Mutating a nanobody against an Imm-5-like domain-containing protein

The starting design was a nanobody that sat on a largely helical patch of an Imm-5-like domain-containing protein, touching it with all three CDR loops. The structures and the effects on binding all came from computation, not experiment.

Target: MDKLTFLLPEEISLLTKDEVIHRLIRFLSMSPCCLDEGIKDALKILVNYLEENITVFHARKRAFQIHQEAREETDPYKKMIKRACGHIVSTIHVKTHALRAIDYLNKALRLKEGNLHD

Starting nanobody: EVQLVESGGGLVQPGGSLRLSCAASGSISGALYMAWYRQAPGKGRELVAGIVDDSYTNYADSVKGRFTISRDNAKNTLYLQMNSLRPEDTAVYYCAFIWRRPGTDTKKRYWGQGTLVTVSS

Predicted structure:
């Protein structure tokens, strides 16, 4: 099992929000999970924010919509992916959301691994 | 202070190719984002292509499959390879880099002066 390992909380505390966003884009782009369309869309939102095409306000609205979709999702795997996507976008508001996003991605990986073992 | 100098623009026939370069006066390895923009007469400036490190690239839909963004950290240079050029690609092309502003949590965008690309018979 390949657990996703991102920066430690103490490492994130030493970086600016924009530096955390840069690191998160790099990390996710190199991960197999970047093949998921929801994760690809979340990455595009992060990049649009870095290039100043969207504001923190618009990113928060998108994150709220994604969390609403996750609340309504019944498939446990898809729900964890949508939760992760909401936290990826929420990093634009508060940088520590990157850690929560990775936690949800790891929950999704464990669900997939459990299905394979069954 | 970072200075950006574009080069490689010129007149080219439809279907032709050009390679744009953007030389930076400082190291590009610390940039948060690097991109090419263009501005056609009477229009606003639009994103053409962007790159985050060597791991993520994005392109305007109108140039996907024809343009390639790349960088060379050793030469502190950003590139745009433009193939299968069309008249609607005629514009002034600008490079832009975004760095963390030293001593703050803010970022700063730096622009080059631009290089003209004309695609015409």

Numbering runs sequentially along each chain rather than following an antibody scheme. In CDR1, L32 lay against target D18, E19 and H22, its backbone hydrogen-bonded to the histidine, while Y33 covered target V47 and E51. In CDR2, V52 and Y56 met target I25, and D53 formed a salt bridge with target R26. CDR3 faced acidic residues, with R100, K107 and R109 pairing with target E19, D18 and E52, respectively. Each mutant was compared with its parent, the best design up to that point.

The first mutant, D53S/R100Y, came out far behind in the prediction. It removed the charges that had paired with target R26 and E19, and the nanobody could no longer be placed with confidence. Losing those salt bridges may have mattered, but neither mutation could be blamed individually.

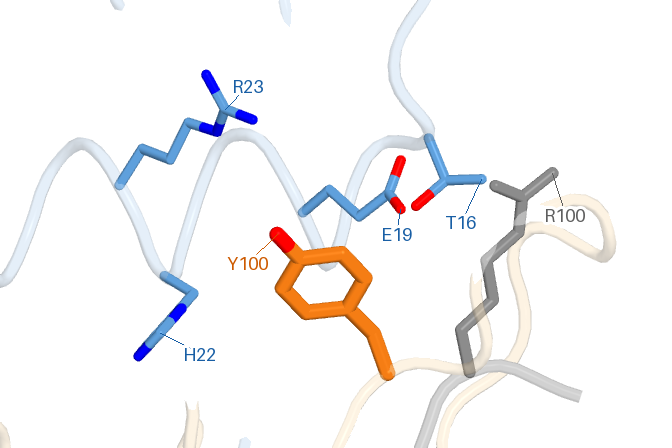
R100Y near target T16, E19, H22 and R23, with the old side chain gray, the new one orange and target residues blue. Each close-up shows one of several predicted models, with close polar atoms joined by dashes; the description keeps to bonds found in a majority of the models.

L32Q/Y33I/Y56I/R100H was also predicted to be very harmful. It made a packed leucine polar, took both tyrosine rings off target V47 and replaced the arginine paired with target E19. No reliable pose emerged to show which loss counted most.

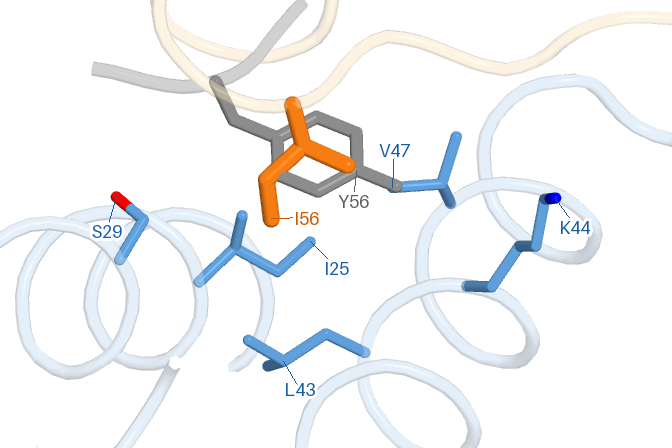
Y56I beside target I25, L43 and V47.

On its own, L32I was expected to hurt badly. The leucine had fitted against target D18, E19 and H22, whereas the mutant had no convincing placement. Isoleucine branches closer to the backbone, which this version of the nanobody may have accommodated poorly.

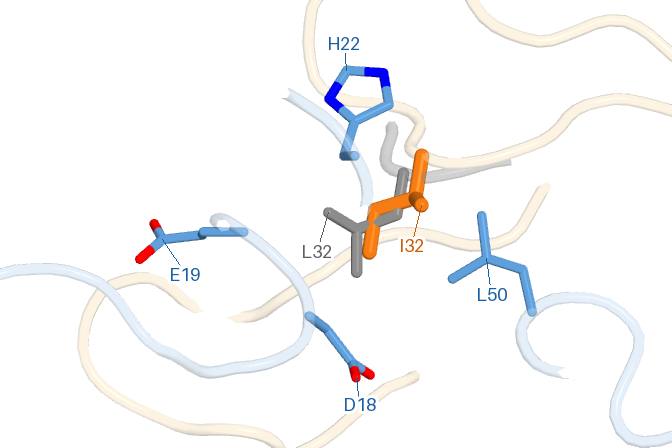
L32I among target D18, E19, H22 and L50.

The prediction put Y33N/V52L/I98L/R109N far behind the parent. Binder I98 had only grazed the target, but Y33 and V52 had packed against it, and R109 had engaged the target's E51 backbone and E52 side chain. The short asparagines perhaps could not reach their partners, though the pose was too uncertain to tell.

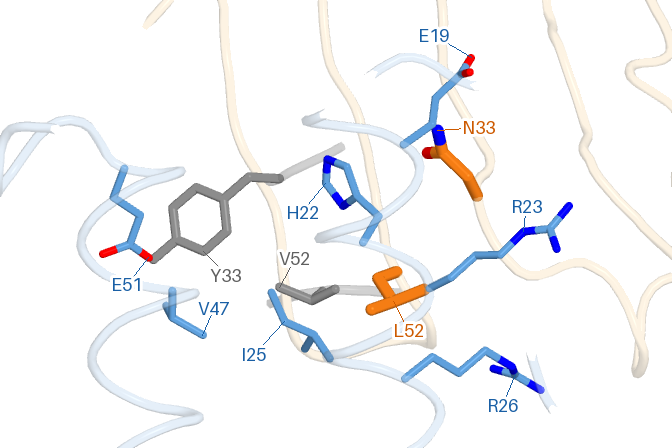
V52L and Y33N with target H22, I25, V47 and E51.

Y56F was predicted to do considerable harm. The tyrosine had rested on target I25 and V47, and removing just its hydroxyl left the complex without a trustworthy pose. The parent's contacts, which showed only packing here, did not explain so large an effect.

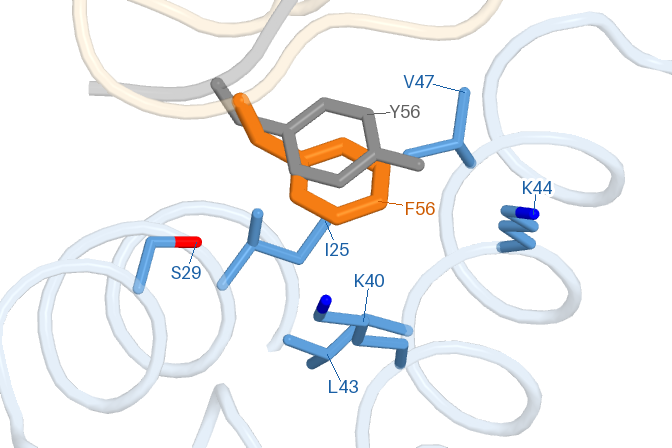
Y56F near target I25, L43, K44 and V47.

R100S came out ahead in the prediction and became the parent. The serine gave up the salt bridge to target E19 but still packed against that residue, and it hydrogen-bonded to target T16. Nearby, binder D105 gained a hydrogen bond to the backbone of target K17. A shorter side chain may have let CDR3 settle more comfortably.

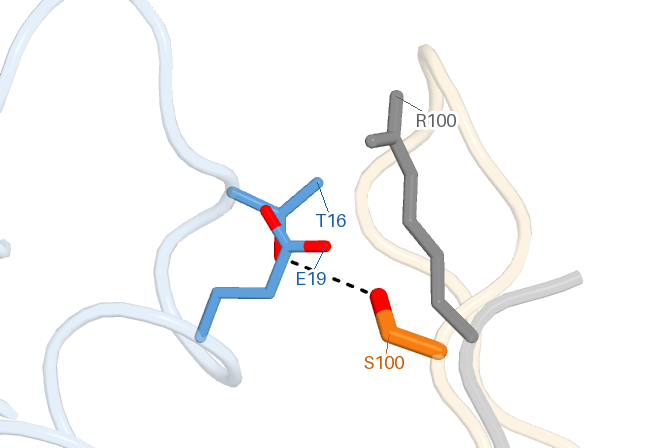
R100S beside target T16 and E19.

Y33R/D105N was expected to help, and both mutations were kept. Binder R33 preserved the tyrosine's packing on target V47 and E51 and added a salt bridge to the glutamate, as its long stem and charged tip allow. Binder N105 retained the hydrogen bond to the backbone of target K17 and now packed there too. Elsewhere, binder Y56 reached target L43, binder R109 switched its salt bridge from target E52 to E51, and binder D53 lost its bridge to target R26. The new charge pair at position 33 was a plausible contributor, but neither mutation was tried alone.

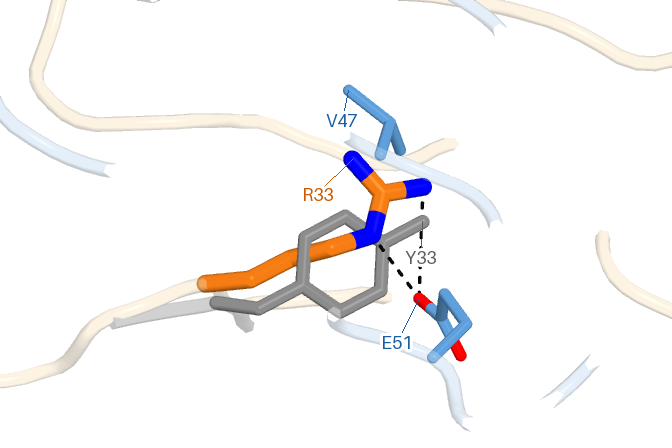
Y33R against target V47 and E51.

With V52A, the design fell far behind in the prediction. The valine had packed on target H22 and I25, and with alanine no dependable pose remained. Trimming the side chain probably left a gap over this partly hydrophobic surface.

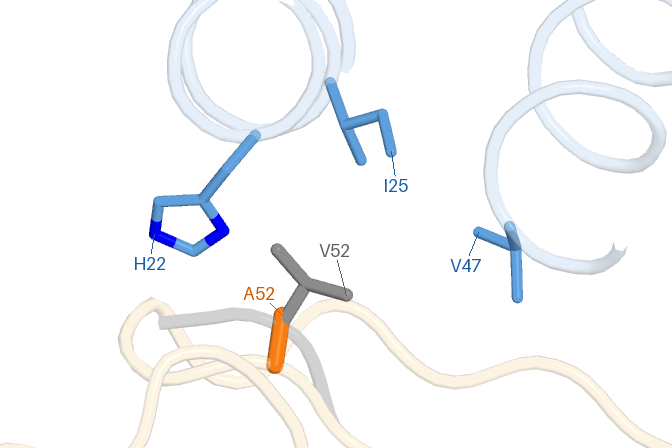
V52A near target H22, I25 and V47.

L32T/A35H was expected to hurt a great deal. Binder T32 still touched target H22 but lost the backbone hydrogen bond to it, along with the packing on target D18 and E19. Binder H35 formed a hydrogen bond to target E51, yet framework Y37 lost its own bond to that glutamate, and binder R33 shifted from target V47 toward L50. The new bond apparently did not repay the rearrangement.

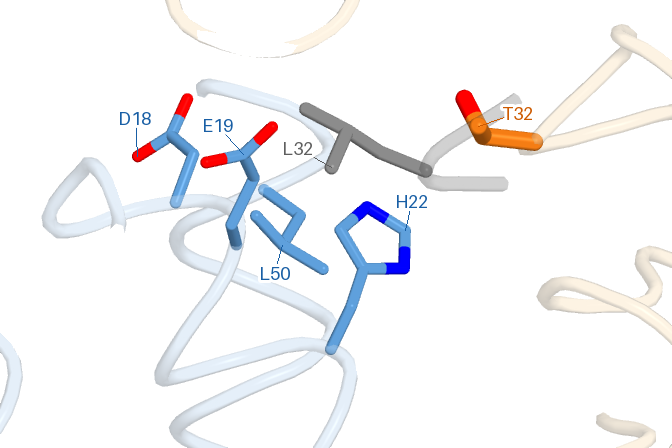
L32T among target D18, E19, H22 and L50.

A31Y was predicted to be harmful, though less severely. Like the alanine, the tyrosine only brushed target H22. Contacts were actually gained elsewhere, including the salt bridge from binder D53 to target R26, so they offered no clear reason for the decline.

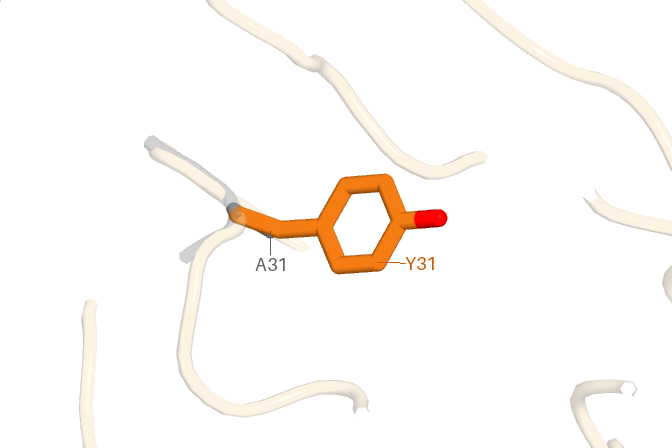
A31Y, with no target residue close enough to be drawn.

Y56H/K107I finished far behind in the prediction. Binder Y56 had covered target I25, L43 and V47, while K107 had lain along target L50 and E52 and paired with D18. The mutant could not be positioned reliably. A smaller, more polar ring and a lost charge were both reasonable suspects.

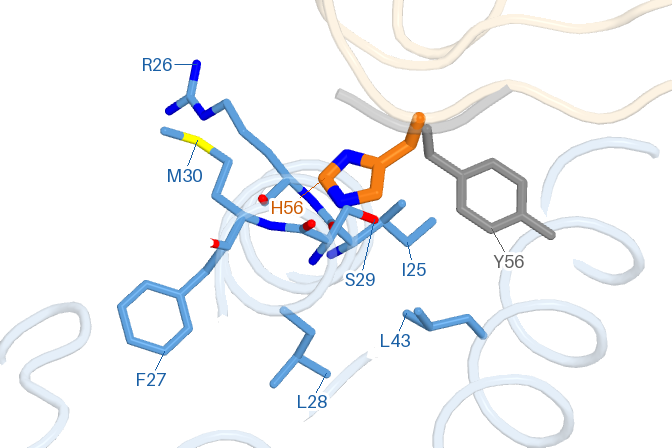
Y56H laid onto the parent's pose, near target I25, S29 and L43.

A large harmful effect was predicted for L32F/D53E/S55G/K107R. Charges were conserved, but three interface side chains grew, and the serine that had touched target R26 disappeared. Poor steric fit seemed possible, although there was no credible pose in which to check it.

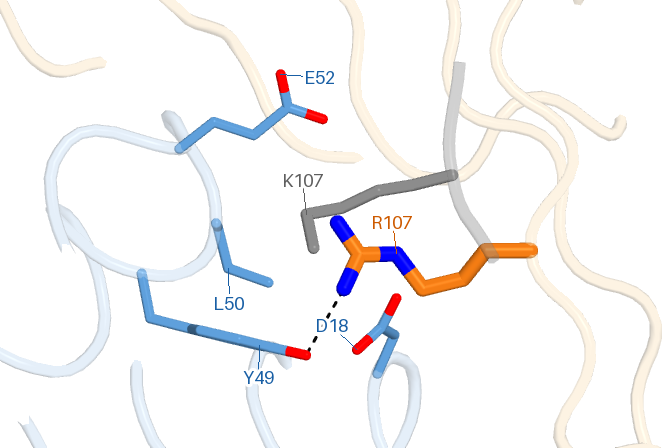
K107R beside target D18, Y49, L50 and E52.

S55A/K107L was likewise expected to hurt severely, and its placement was unresolved. Alanine removed a hydroxyl near target R26. Leucine could in principle mimic the lysine's stem against target L50, but it could not supply the salt bridge to target D18, which may have been part of the cost.

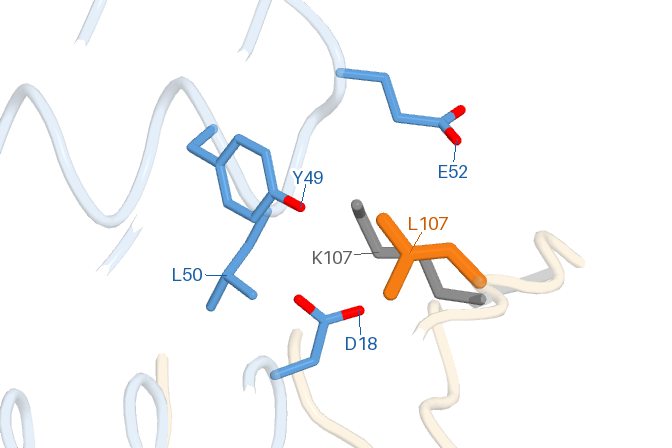
K107L laid onto the parent's pose, beside target D18, Y49, L50 and E52.

L32I/N58D/W99F/S100L was predicted to be helpful, and all four mutations were carried forward. Binder I32 packed on target H22 and L50, giving up the backbone hydrogen bond and the contacts with target D18 and E19. Binder L100 took over that packing on D18 and E19, in place of the serine's hydrogen bond to target T16. Binder D53 hydrogen-bonded to target H22 and regained its bridge to R26, while binder V52 left H22 and R109 lost its bridge to target E51. Binder positions 58 and 99 made no lasting target contact before or after. Since L32I alone had fared so badly in the starting design, its effect seemed to depend on its surroundings, perhaps on L100 covering the surface it vacated.

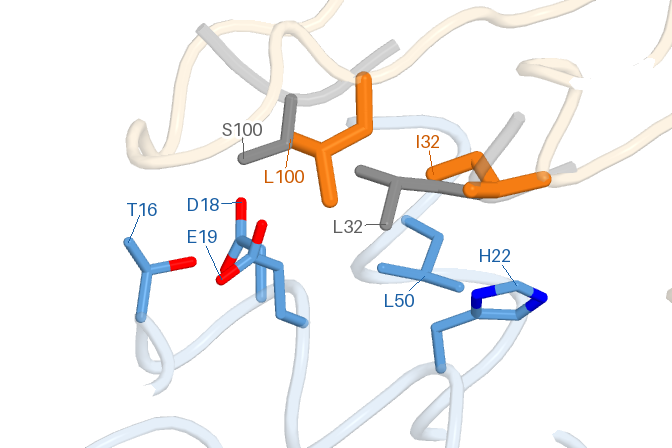
L32I and S100L with target T16, D18, E19, H22 and L50.

T104I came out behind this new parent in the prediction. The threonine's backbone had hydrogen-bonded to target T16, which the isoleucine scarcely reached. Its loop neighbours also lost hydrogen bonds, G103 to target E19 and N105 to target T16. Despite some gains at binder K107 and R109, the bulkier, nonpolar residue seemed to unsettle the tip of CDR3.

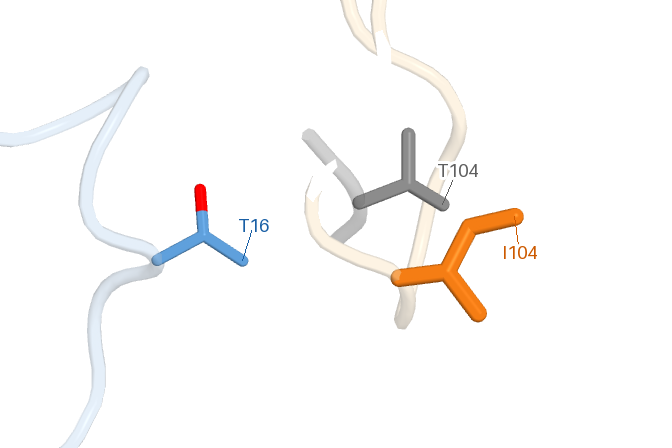
T104I next to target T16.

L100R/P102R was expected to hurt greatly. Binder R100 recovered the salt bridge to target E19 but lost the packing on D18, and R102 found no steady partner. Binder I32 also came away from target L50, and D53 from target H22. Together with R100S, this suggested that arginine fitted position 100 poorly despite its complementary charge, although losing the proline may also have loosened the loop.

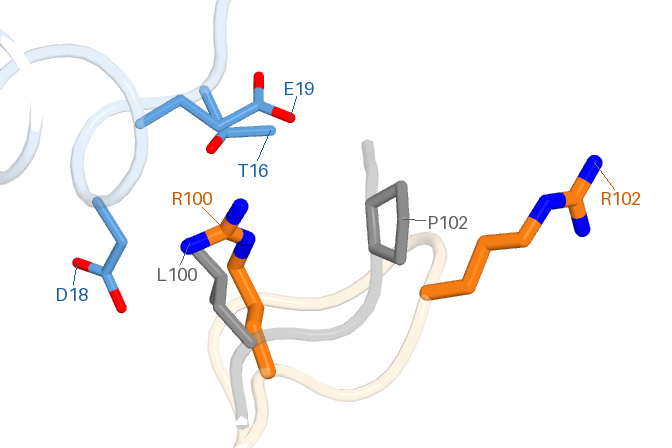
L100R and P102R near target T16, D18 and E19.

The prediction left I32L/R33N/D53E/L100T a long way behind. It removed the charge facing target E51, lengthened the acid that had engaged target H22 and R26, and changed both aliphatic residues that had arrived together. Without a well-defined pose, these effects could not be separated.

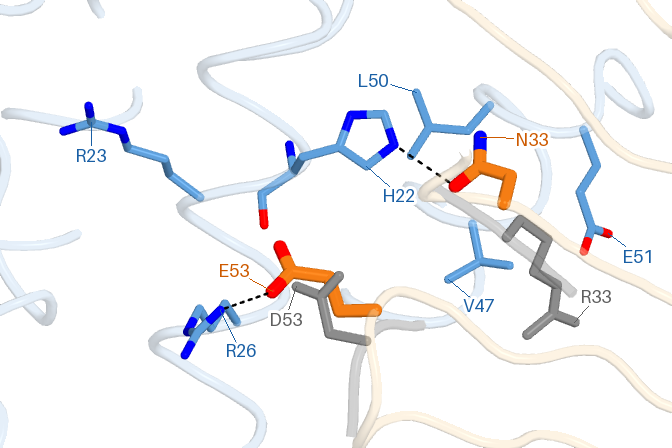
D53E and R33N with target H22, R26, V47 and E51.

R33H/S55T was predicted to be strongly harmful. Binder H33 hydrogen-bonded to target E51 but lacked the arginine's salt bridge and its packing on target V47. Binder T55 picked up target M30, while Y37 and I98 lost their contacts with target E51, and Y56 with target L43. Histidine, shorter and usually neutral, was probably a poor substitute, though the threonine may have shared the blame.

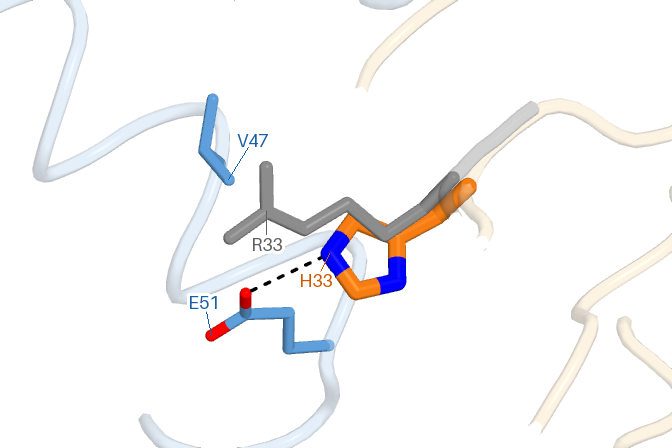
R33H against target V47 and E51.

The best design overall therefore carried L32I/Y33R/N58D/W99F/R100L/D105N relative to the start. It came out far ahead of the starting nanobody in the prediction, with a confidently modelled interface.

Final nanobody: EVQLVESGGGLVQPGGSLRLSCAASGSISGAIRMAWYRQAPGKGRELVAGIVDDSYTDYADSVKGRFTISRDNAKNTLYLQMNSLRPEDTAVYYCAFIFLRPGTNTKKRYWGQGTLVTVSS

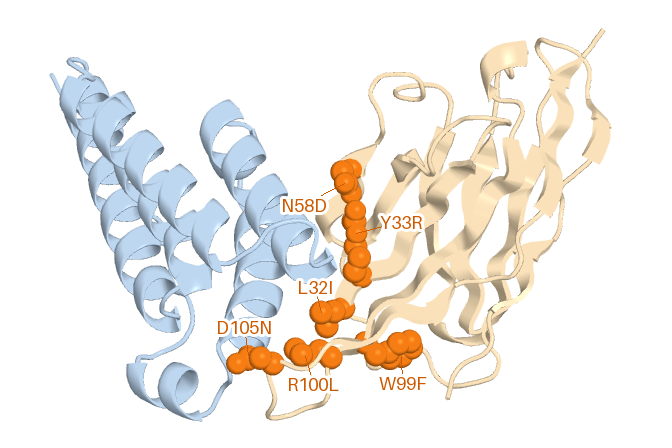
The whole final complex, with the target pale blue, the binder pale orange and side chains that differ from the start as orange spheres.

For this target, the predictions favored hydrophobic packing bordered by well-placed charges. On the binder, that meant valine at 52 against target I25, tyrosine at 56 across target I25, L43 and V47, and aspartate at 53 between target H22 and R26. Target E51 was best served by arginine at binder position 33, supported by binder Y37, I98 and R109, and target D18 by lysine at binder position 107. Medium-sized aliphatic residues at binder positions 32 and 100 did well in combination, covering target H22, L50, D18 and E19, while binder G103, T104 and N105 hydrogen-bonded along target T16 to E19.

The predictions argued against shrinking binder V52, removing the hydroxyl of Y56, or putting tyrosine at 31 or isoleucine at 104. Every mutant that replaced binder D53 or K107 also did badly, though always alongside other mutations. Arginine at 100 was disfavored even with its salt bridge intact, and isoleucine at 32 succeeded only in company, so neither a matching charge nor a conservative substitution was enough without a fit to the surrounding loops.